# Fitting a nanobody to the quinol monooxygenase YgiN

How does a binder grip a surface that is both greasy and charged? The site on the quinol monooxygenase YgiN from Roseobacteraceae spans helices and a strand, with hydrophobic side chains scattered among arginines, glutamines and a glutamate. Covering the former risks stripping water from the latter, so buried polar groups need new partners.

The target sequence is: MYKFIITIDCQPGTRDRILAQAPEAQAATRAEPGCIAYDFYTCTDNPDRLVFVESWKDEAAHAFHMRQAHTQRFIAHHEQFHDRLTFETINVAST

The starting nanobody is: EVQLVESGGGLVQPGGSLRLSCAASGSISSIIWMAWYRQAPGKGRELVAGINYFGDTIYADSVKGRFTISRDNAKNTLYLQMNSLRPEDTAVYYCAFMADDPEDREYHAYWGQGTLVTVSS

In silico complex, binder last:
Amino acid sequence: MYKFIITIDCQPGTRDRILAQAPEAQAATRAEPGCIAYDFYTCTDNPDRLVFVESWKDEAAHAFHMRQAHTQRFIAHHEQFHDRLTFETINVAST
Amino acid sequence: EVQLVESGGGLVQPGGSLRLSCAASGSISSIIWMAWYRQAPGKGRELVAGINYFGDTIYADSVKGRFTISRDNAKNTLYLQMNSLRPEDTAVYYCAFMADDPEDREYHAYWGQGTLVTVSS
Repeated sequence: MYKFIITIDCQPGTRDRILAQAPEAQAATRAEPGCIAYDFYTCTDNPDRLVFVESWKDEAAHAFHMRQAHTQRFIAHHEQFHDRLTFETINVAST
Repeated sequence: EVQLVESGGGLVQPGGSLRLSCAASGSISSIIWMAWYRQAPGKGRELVAGINYFGDTIYADSVKGRFTISRDNAKNTLYLQMNSLRPEDTAVYYCAFMADDPEDREYHAYWGQGTLVTVSS
């Protein structure tokens, strides 16, 4: 399993612009083969922070996701509104 | 530090063509996304075309079939070929790269300062 957390620090007042596209992005991504989870979260006390938690069958499933037109459109949308995007890979032991 | 410089803008008549270039300075090995945006006076900025690390492309519906995004990876240069230009294409065009900073595991959106395209008779 290939899992990571993406944190976006949005420009003030812009988080809702990104969230407006979340239902479409989640629906398209969750339909991809190899997508285990694709969830958006907000910070309860920071109105400018958005967190994605993504789980993929393997690295190839994530690479396939990065090649999709809907992924590219979502990146083009949100890159206009954030100062920083942090990417953290989480290694999950398989038992 | 990555710096983006656009060139190739100018004044052109309707139906004409321009080719925009965006050159990135410095060593760039972690670009995941490159795009052209435009902003007309009094309007919001909009995506024109994008290309990812794999070479997959997207276009705004308004430019499909007229504009072509391409890149030269050896030169870290992004291009936009604009054909059949219309007055509605008049805008400042910006390039943007989303690239990784490996020391702090952050992606950043780098933006150029823009190049003006005016389509007018």

Residues are numbered sequentially along each chain, not by an antibody scheme. All structures and binding effects here come from computed models of the complex, not from measurement. Each mutant is built on the running best and compared with it.

## F54Y

The binder's Phe54, in CDR2, rests against the target's Ala63 and Arg67. What does adding a hydroxyl with F54Y do?

The predicted effect is positive, and this mutant becomes the running best. Tyr54 touches the same residues, so the contacts do not explain the gain. A ring with a polar tip may suit the surroundings of an arginine.

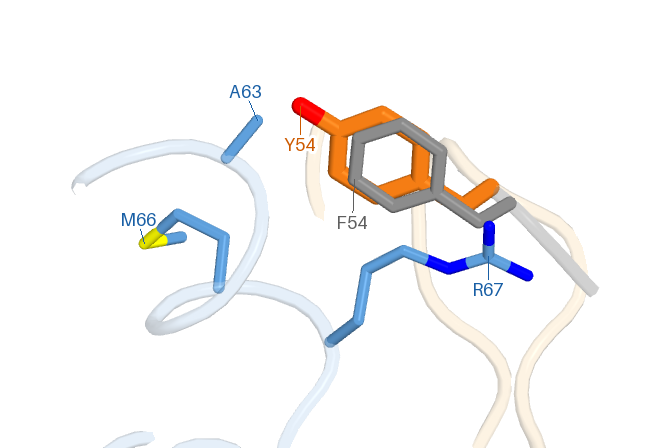
F54Y beside the target's Ala63, Met66 and Arg67, with the old side chain gray, the new one orange and target residues blue. Here and below, any dashes link polar atoms that lie close in one sampled model; the text goes by what most predictions agree on, which may be fewer bonds.

## M98L

Met98, in the binder's CDR3, lies against the target's Ile75 and Glu79. Can branched leucine stand in for it in M98L?

Predicted stability is essentially unchanged, so Met98 stays. Leu98 only grazes the target's Ile75, Glu79 and His82, but the binder's Trp111 gains contact with Glu79, perhaps compensating.

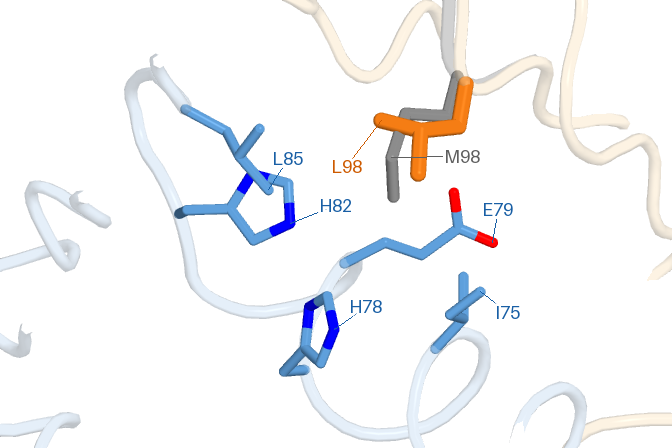
M98L with the target's Ile75, Glu79 and His82.

## W33F, Y54F and I58A

The binder's Trp33, in CDR1, covers the target's Gln72, Ile75 and Ala76 and hydrogen-bonds to Glu79. Tyr54 meets the target's Ala63 and Arg67, while Ile58, in CDR2, meets Ala69, Gln72 and Arg73. What follows when W33F, Y54F and I58A trim all three?

The predicted effect is strongly negative, and the mutant is dropped. No reliable binding arrangement emerges, so the blame cannot be divided from this mutant alone.

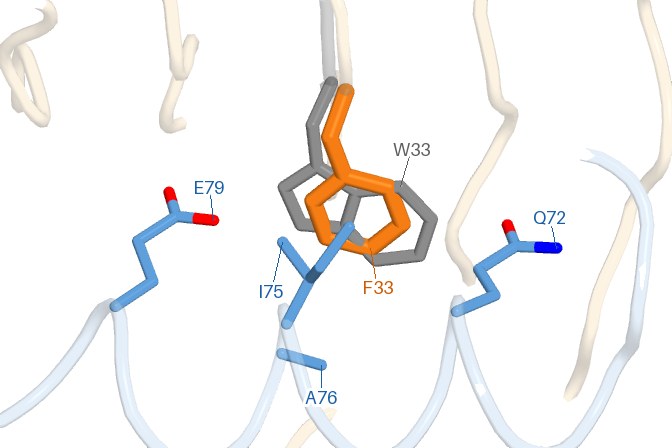
W33F with the target's Gln72, Ile75, Ala76 and Glu79.

## A109T

Ala109, in the binder's CDR3, touches the target's Glu79. How does the larger, hydroxyl-bearing side chain of A109T fare there?

It is predicted to stabilize the complex and joins the running best. Thr109 keeps the contact and hydrogen-bonds to the target's Glu79 and His82, probably satisfying polar groups that a methyl cannot.

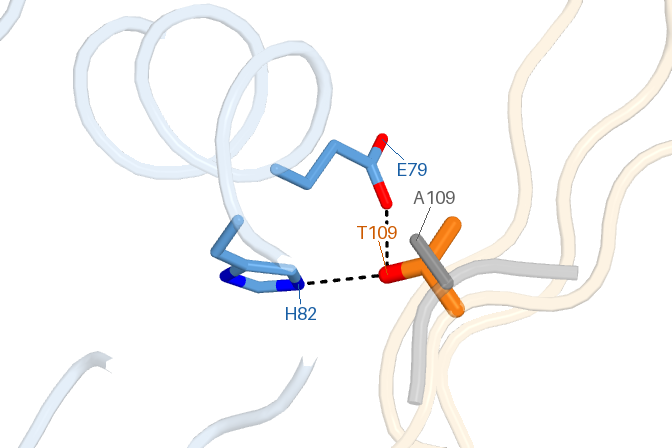
A109T with the target's Glu79 and His82.

## W33F

The binder's Trp33 offers a broad ring to the target's Gln72, Ile75 and Ala76, and a hydrogen bond to Glu79. With W33F alone, is a phenyl ring enough?

The substitution is predicted to destabilize the complex severely, and Trp33 stays. Phe33 covers the same three residues but cannot bond to Glu79. The binder's Tyr37 also loses its bond to Glu79, and Thr109 its bond to the target's His82. The indole likely helps organize this polar network.

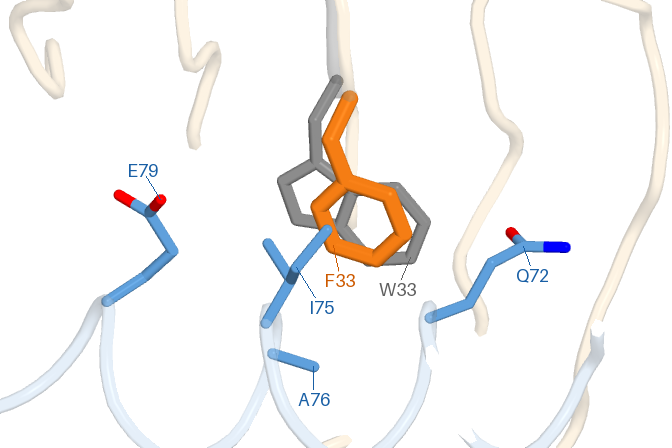
W33F against the target's Gln72, Ile75, Ala76 and Glu79.

## Y54R

The binder's Tyr54 leans on the target's Arg67. Can Y54R fill that role with a long, charged side chain?

The predicted effect is sharply negative, so tyrosine remains. The model finds no dependable placement for the binder. Losing the ring and setting one positive charge beside another are plausible causes.

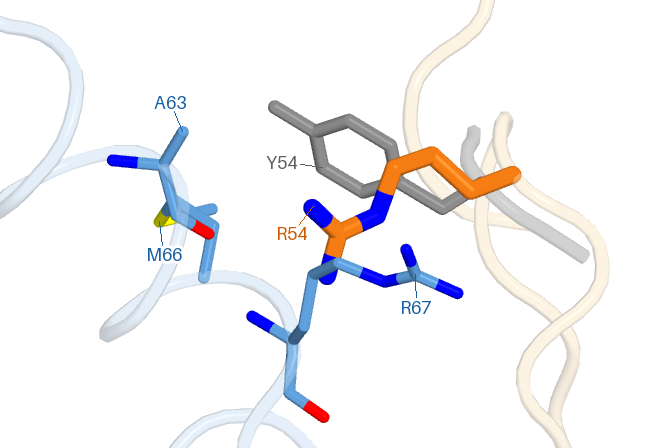
Y54R laid onto the earlier design's pose, near the target's Ala63, Met66 and Arg67.

## I58A

The binder's Ile58 spans the target's Ala69, Gln72 and Arg73. What happens when I58A leaves only a methyl?

A large destabilization is predicted, and Ile58 is kept. Ala58 merely brushes Gln72. Isoleucine's bulk probably matters because even polar target residues have carbon stems to lean on.

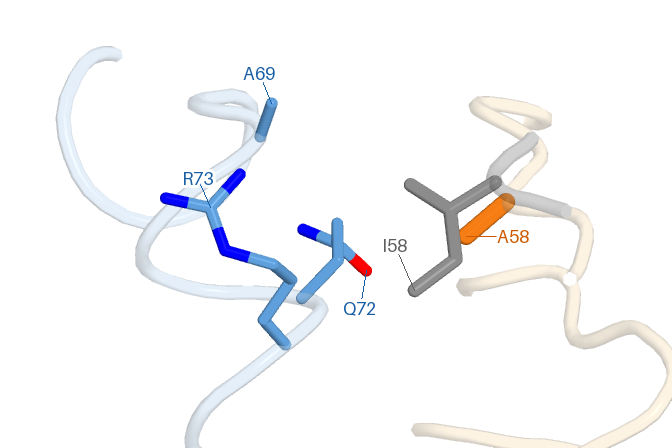
I58A with the target's Ala69, Gln72 and Arg73.

## N52T

Asn52, in the binder's CDR2, hydrogen-bonds to the backbone of the target's Met66. How does the shorter threonine of N52T compare?

The predicted effect is neutral, and the running best stands. The binder shifts, bringing Thr52 against the target's Gln72. Its Trp33 and Tyr37 lose their bonds to the target's Glu79, while its Ile32 and Arg45 form new ones with Gln72 and the Glu79 backbone. Gains and losses apparently cancel.

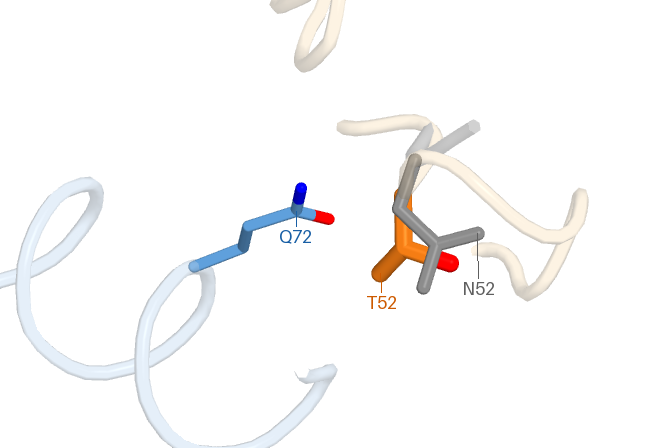
N52T near the target's Gln72, with the old binder laid onto the new pose.

## M98L

The binder's Met98 still contacts the target's Ile75 and Glu79. Does M98L behave differently with Thr109 in the binder?

No real change is predicted, and methionine stays. Leu98 again only skims the target's Ile75, Glu79 and His82, a looser fit that this design seems to tolerate.

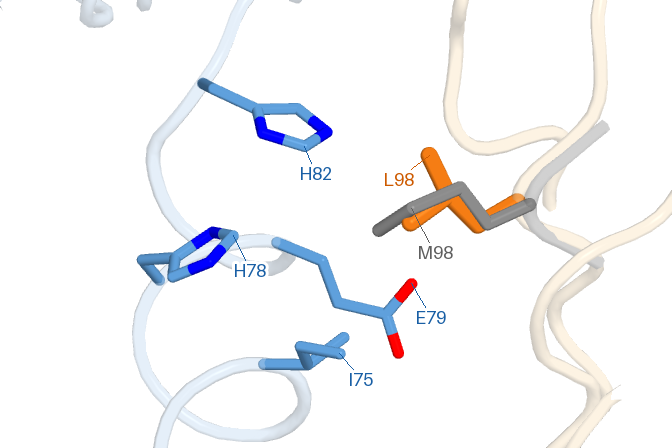
M98L among the target's Ile75, His78, Glu79 and His82.

## Y54W, T57L and T109P

In the binder, Tyr54 meets the target's Arg67, Thr57 grazes Gln72, and Thr109 bonds to Glu79 and His82. What comes of the more hydrophobic set Y54W, T57L and T109P?

Together they are predicted to destabilize the complex greatly, and none is kept. The binder's position becomes uncertain. Proline cannot donate threonine's hydrogen bonds, though the bulkier substitutions could also be responsible.

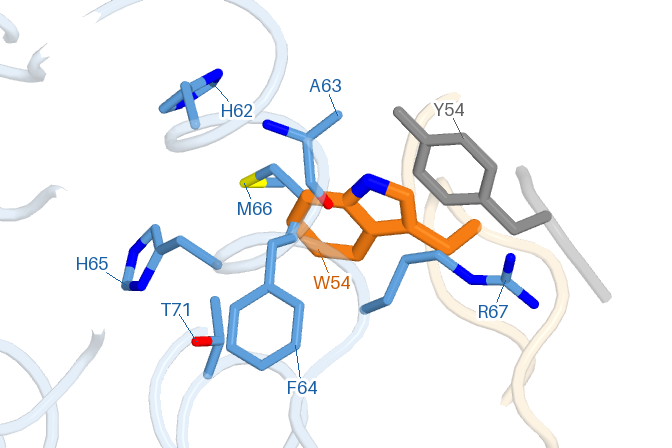
Y54W laid onto the earlier design's pose, near the target's Ala63, Met66 and Arg67.

## Y53G, A99L and R105N

The binder's Tyr53 in CDR2 and Ala99 in CDR3 make no lasting target contact, and Arg105 in CDR3 just reaches the target's Phe87. What do Y53G, A99L and R105N do together?

Their predicted effect is positive, and all three enter the running best. Gly53 and Leu99 still lack steady contacts, but Asn105 lies against Phe87 and pairs with it backbone to backbone. The binder's Thr109 gains a similar bond to the target's Asp83, although its bond to His82 and Asn52's bond to the target's Met66 disappear. Better pairing along the target's strand may explain the gain, but no single substitution can be credited.

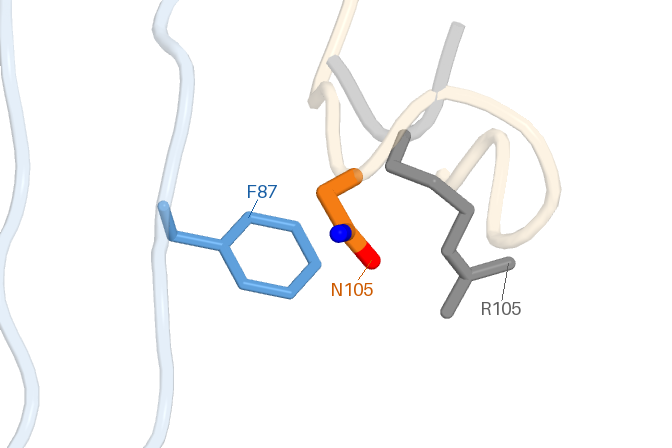
R105N beside the target's Phe87.

## W33L, M98L and H108Y

The binder's Trp33 and Met98 both contact the target's Ile75 and Glu79, and His108, in CDR3, touches Arg84. How does the interface respond to W33L, M98L and H108Y?

The predicted effect is negative, and the mutant is set aside. Leu33 retains the target's Ile75 and Ala76 but not Gln72 or Glu79, Leu98 makes only faint contact, and Tyr108 still meets Arg84. The binder's Thr109 also loses its bond to Glu79, so poorer support for that glutamate is a likely cause.

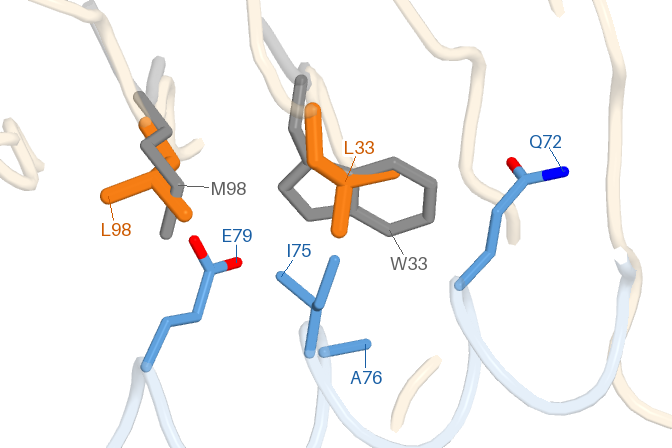
W33L and M98L with the target's Gln72, Ile75, Ala76 and Glu79.

## M98L

The binder's Met98 sits against the target's Ile75 and Glu79, now with Leu99 as its neighbor. What does M98L alone do in this setting?

Here it is predicted to destabilize the complex, so Met98 remains. Leu98 hardly reaches either residue, and the binder's Lys64 comes near the like-charged target Arg73. Since the equally loose fit was neutral before, the cost seems to depend on the surrounding design.

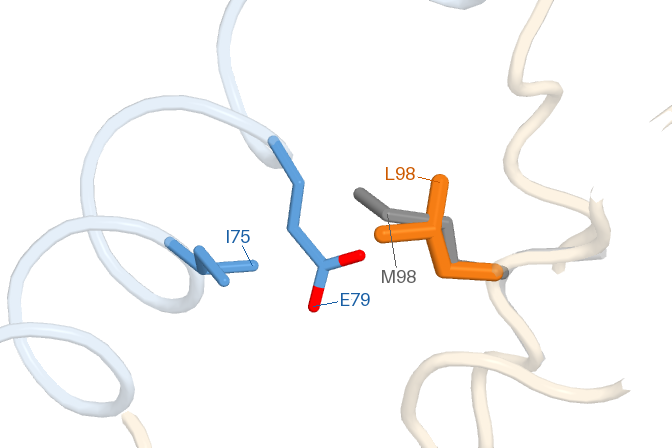
M98L with the target's Ile75 and Glu79.

## W33Y, G53K and H108D

The binder's Trp33 covers the target's Gln72, Ile75 and Ala76 and bonds to Glu79, Gly53 has no steady partner, and His108 touches Arg84. Do W33Y, G53K and H108D suit this charged site?

The prediction is a strongly negative effect, and all three are discarded. Tyr33 keeps the packing but, despite its hydroxyl, misses Glu79. Neither Lys53 nor Asp108 finds a lasting contact, and the binder's Thr109 loses its bonds to the target's Glu79 and Asp83. The damage may have several sources.

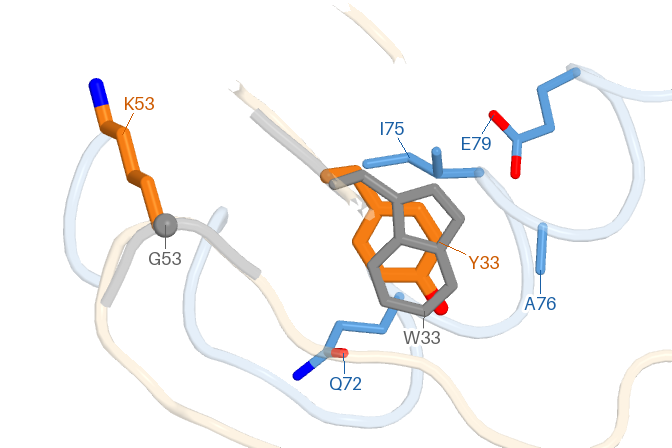
W33Y and G53K with the target's Gln72, Ile75, Ala76 and Glu79.

## D56S, D100W and Y107Q

Asp56, in the binder's CDR2, forms a salt bridge with the target's Arg67. In CDR3, Asp100 grazes the target's Phe87, while Tyr107 covers Leu85 and Phe87 and pairs with the Leu85 backbone. What results from D56S, D100W and Y107Q?

Severe destabilization is predicted, leaving the running best as it is. No trustworthy arrangement is found. Removing both a salt bridge and an aromatic cover could explain this, as could the added tryptophan.

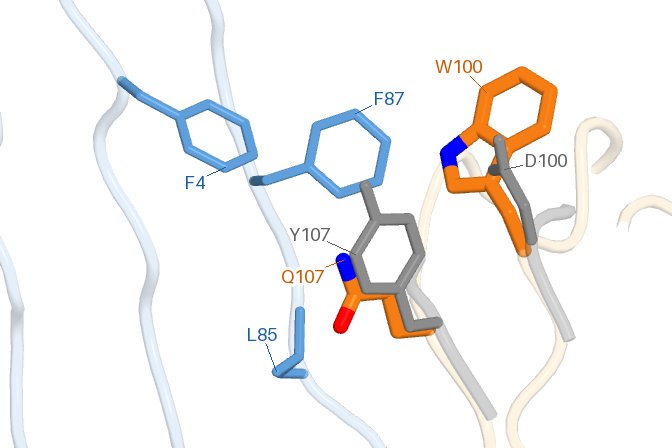
Y107Q and D100W laid onto the earlier design's pose, near the target's Phe4, Leu85 and Phe87.

## Y54H, D56S and N105T

The binder's Tyr54 and Asp56 both engage the target's Arg67, and Asn105 pairs with Phe87. Can Y54H, D56S and N105T serve the same partners?

The predicted effect is heavily negative, and none carries forward. The model cannot place the binder with confidence. Changing two partners of Arg67 at once is a plausible cause, though untested separately from N105T.

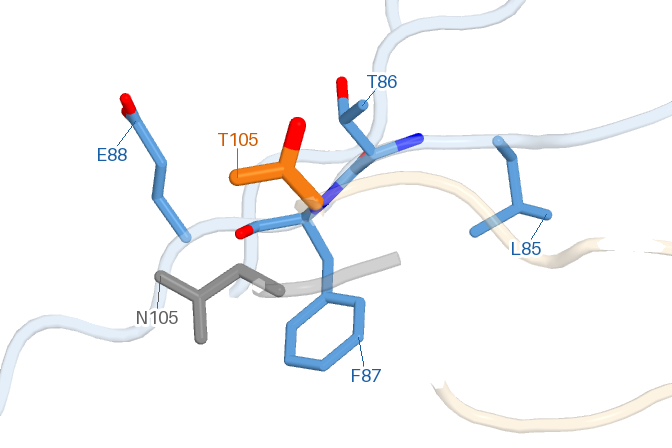
N105T laid onto the earlier design's pose, near the target's Leu85, Thr86 and Phe87.

## D56T

The binder's Asp56 touches the target's Arg67 and balances its charge. How does neutral threonine fare in D56T alone?

This mutant is predicted to destabilize the complex greatly, so Asp56 stays. Thr56 still touches Arg67 and bonds to its backbone, but the salt bridge is gone. New hydrogen bonds elsewhere do not compensate, suggesting that the charge itself matters.

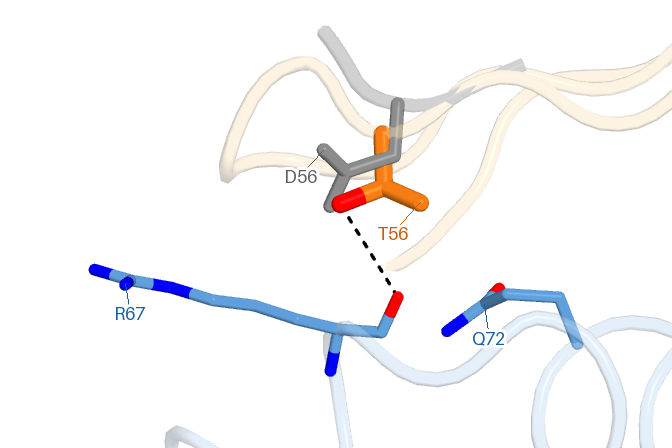
D56T with the target's Arg67 and Gln72.

## N52H

The binder's Asn52 now rests against the target's Gln72. What does the imidazole ring of N52H bring?

Its predicted effect is strongly negative, and Asn52 is retained. No credible binding arrangement appears. Since threonine was tolerated earlier, the ring may simply be too bulky.

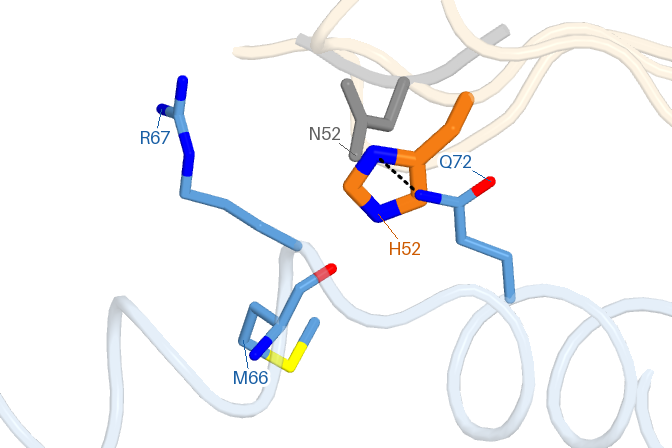
N52H with the target's Met66, Arg67 and Gln72.

## Y54N, I58F and E106D

The binder's Tyr54 meets the target's Arg67, and Ile58 spans Ala69, Gln72 and Arg73. Glu106, in CDR3, forms a salt bridge with the target's Arg84 and touches Thr86. What follows from Y54N, I58F and E106D?

The trio is predicted to destabilize the complex badly and is dropped. With the binder's placement unresolved, the lost ring, the added bulk and the shortened acid all remain suspects.

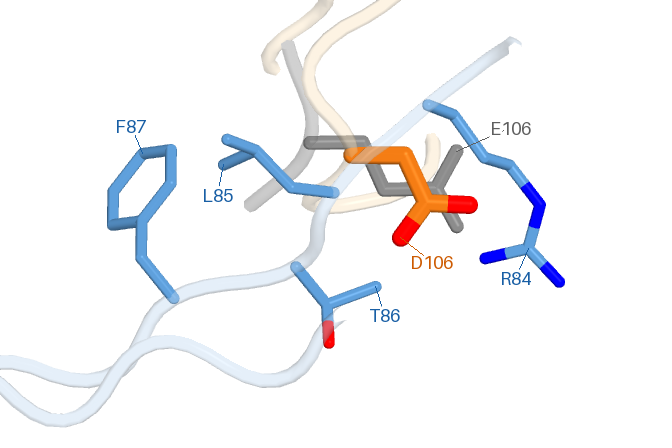
E106D laid onto the earlier design's pose, near the target's Arg84, Leu85, Thr86 and Phe87.

## What the target asks of a binder

The best design carries Y53G, F54Y, A99L, R105N and A109T. It is predicted to form a far more stable complex than the start, with a confidently modelled interface.

Its sequence is: EVQLVESGGGLVQPGGSLRLSCAASGSISSIIWMAWYRQAPGKGRELVAGINGYGDTIYADSVKGRFTISRDNAKNTLYLQMNSLRPEDTAVYYCAFMLDDPEDNEYHTYWGQGTLVTVSS

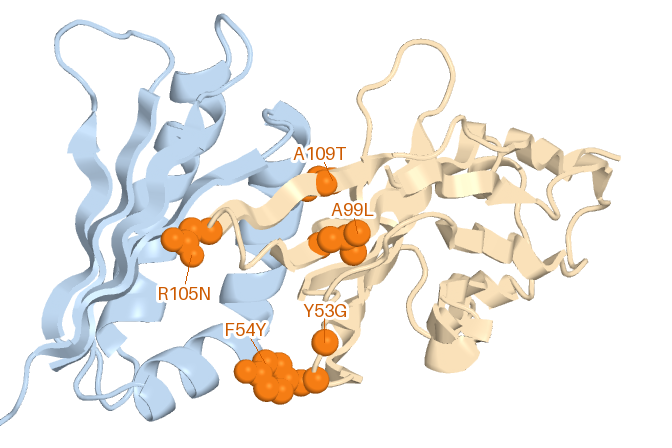
The whole final complex, with the target pale blue, the binder pale orange and side chains that differ from the start as orange spheres.

Along the target's helical stretch from Ala69 to Gln80, the predictions favor hydrophobic bulk combined with hydrogen-bond donors. The binder's Trp33 supplies both, Tyr37 and Thr109 join it in bonding to the target's Glu79, and Ile58 and Met98 provide packing. At the target's Arg67, they favor tyrosine at binder position 54 and a negative charge at 56, with a compact residue at 52.

Along the target's Asp83 to Phe87, the favored design pairs backbones through the binder's Asn105, Tyr107 and Thr109 and offers Glu106 to the target's Arg84, though no single substitution tests those interactions.

The predictions argue against smaller side chains at binder positions 33 and 58, arginine at 54, a neutral residue at 56, histidine at 52 and, in the best design, leucine at 98.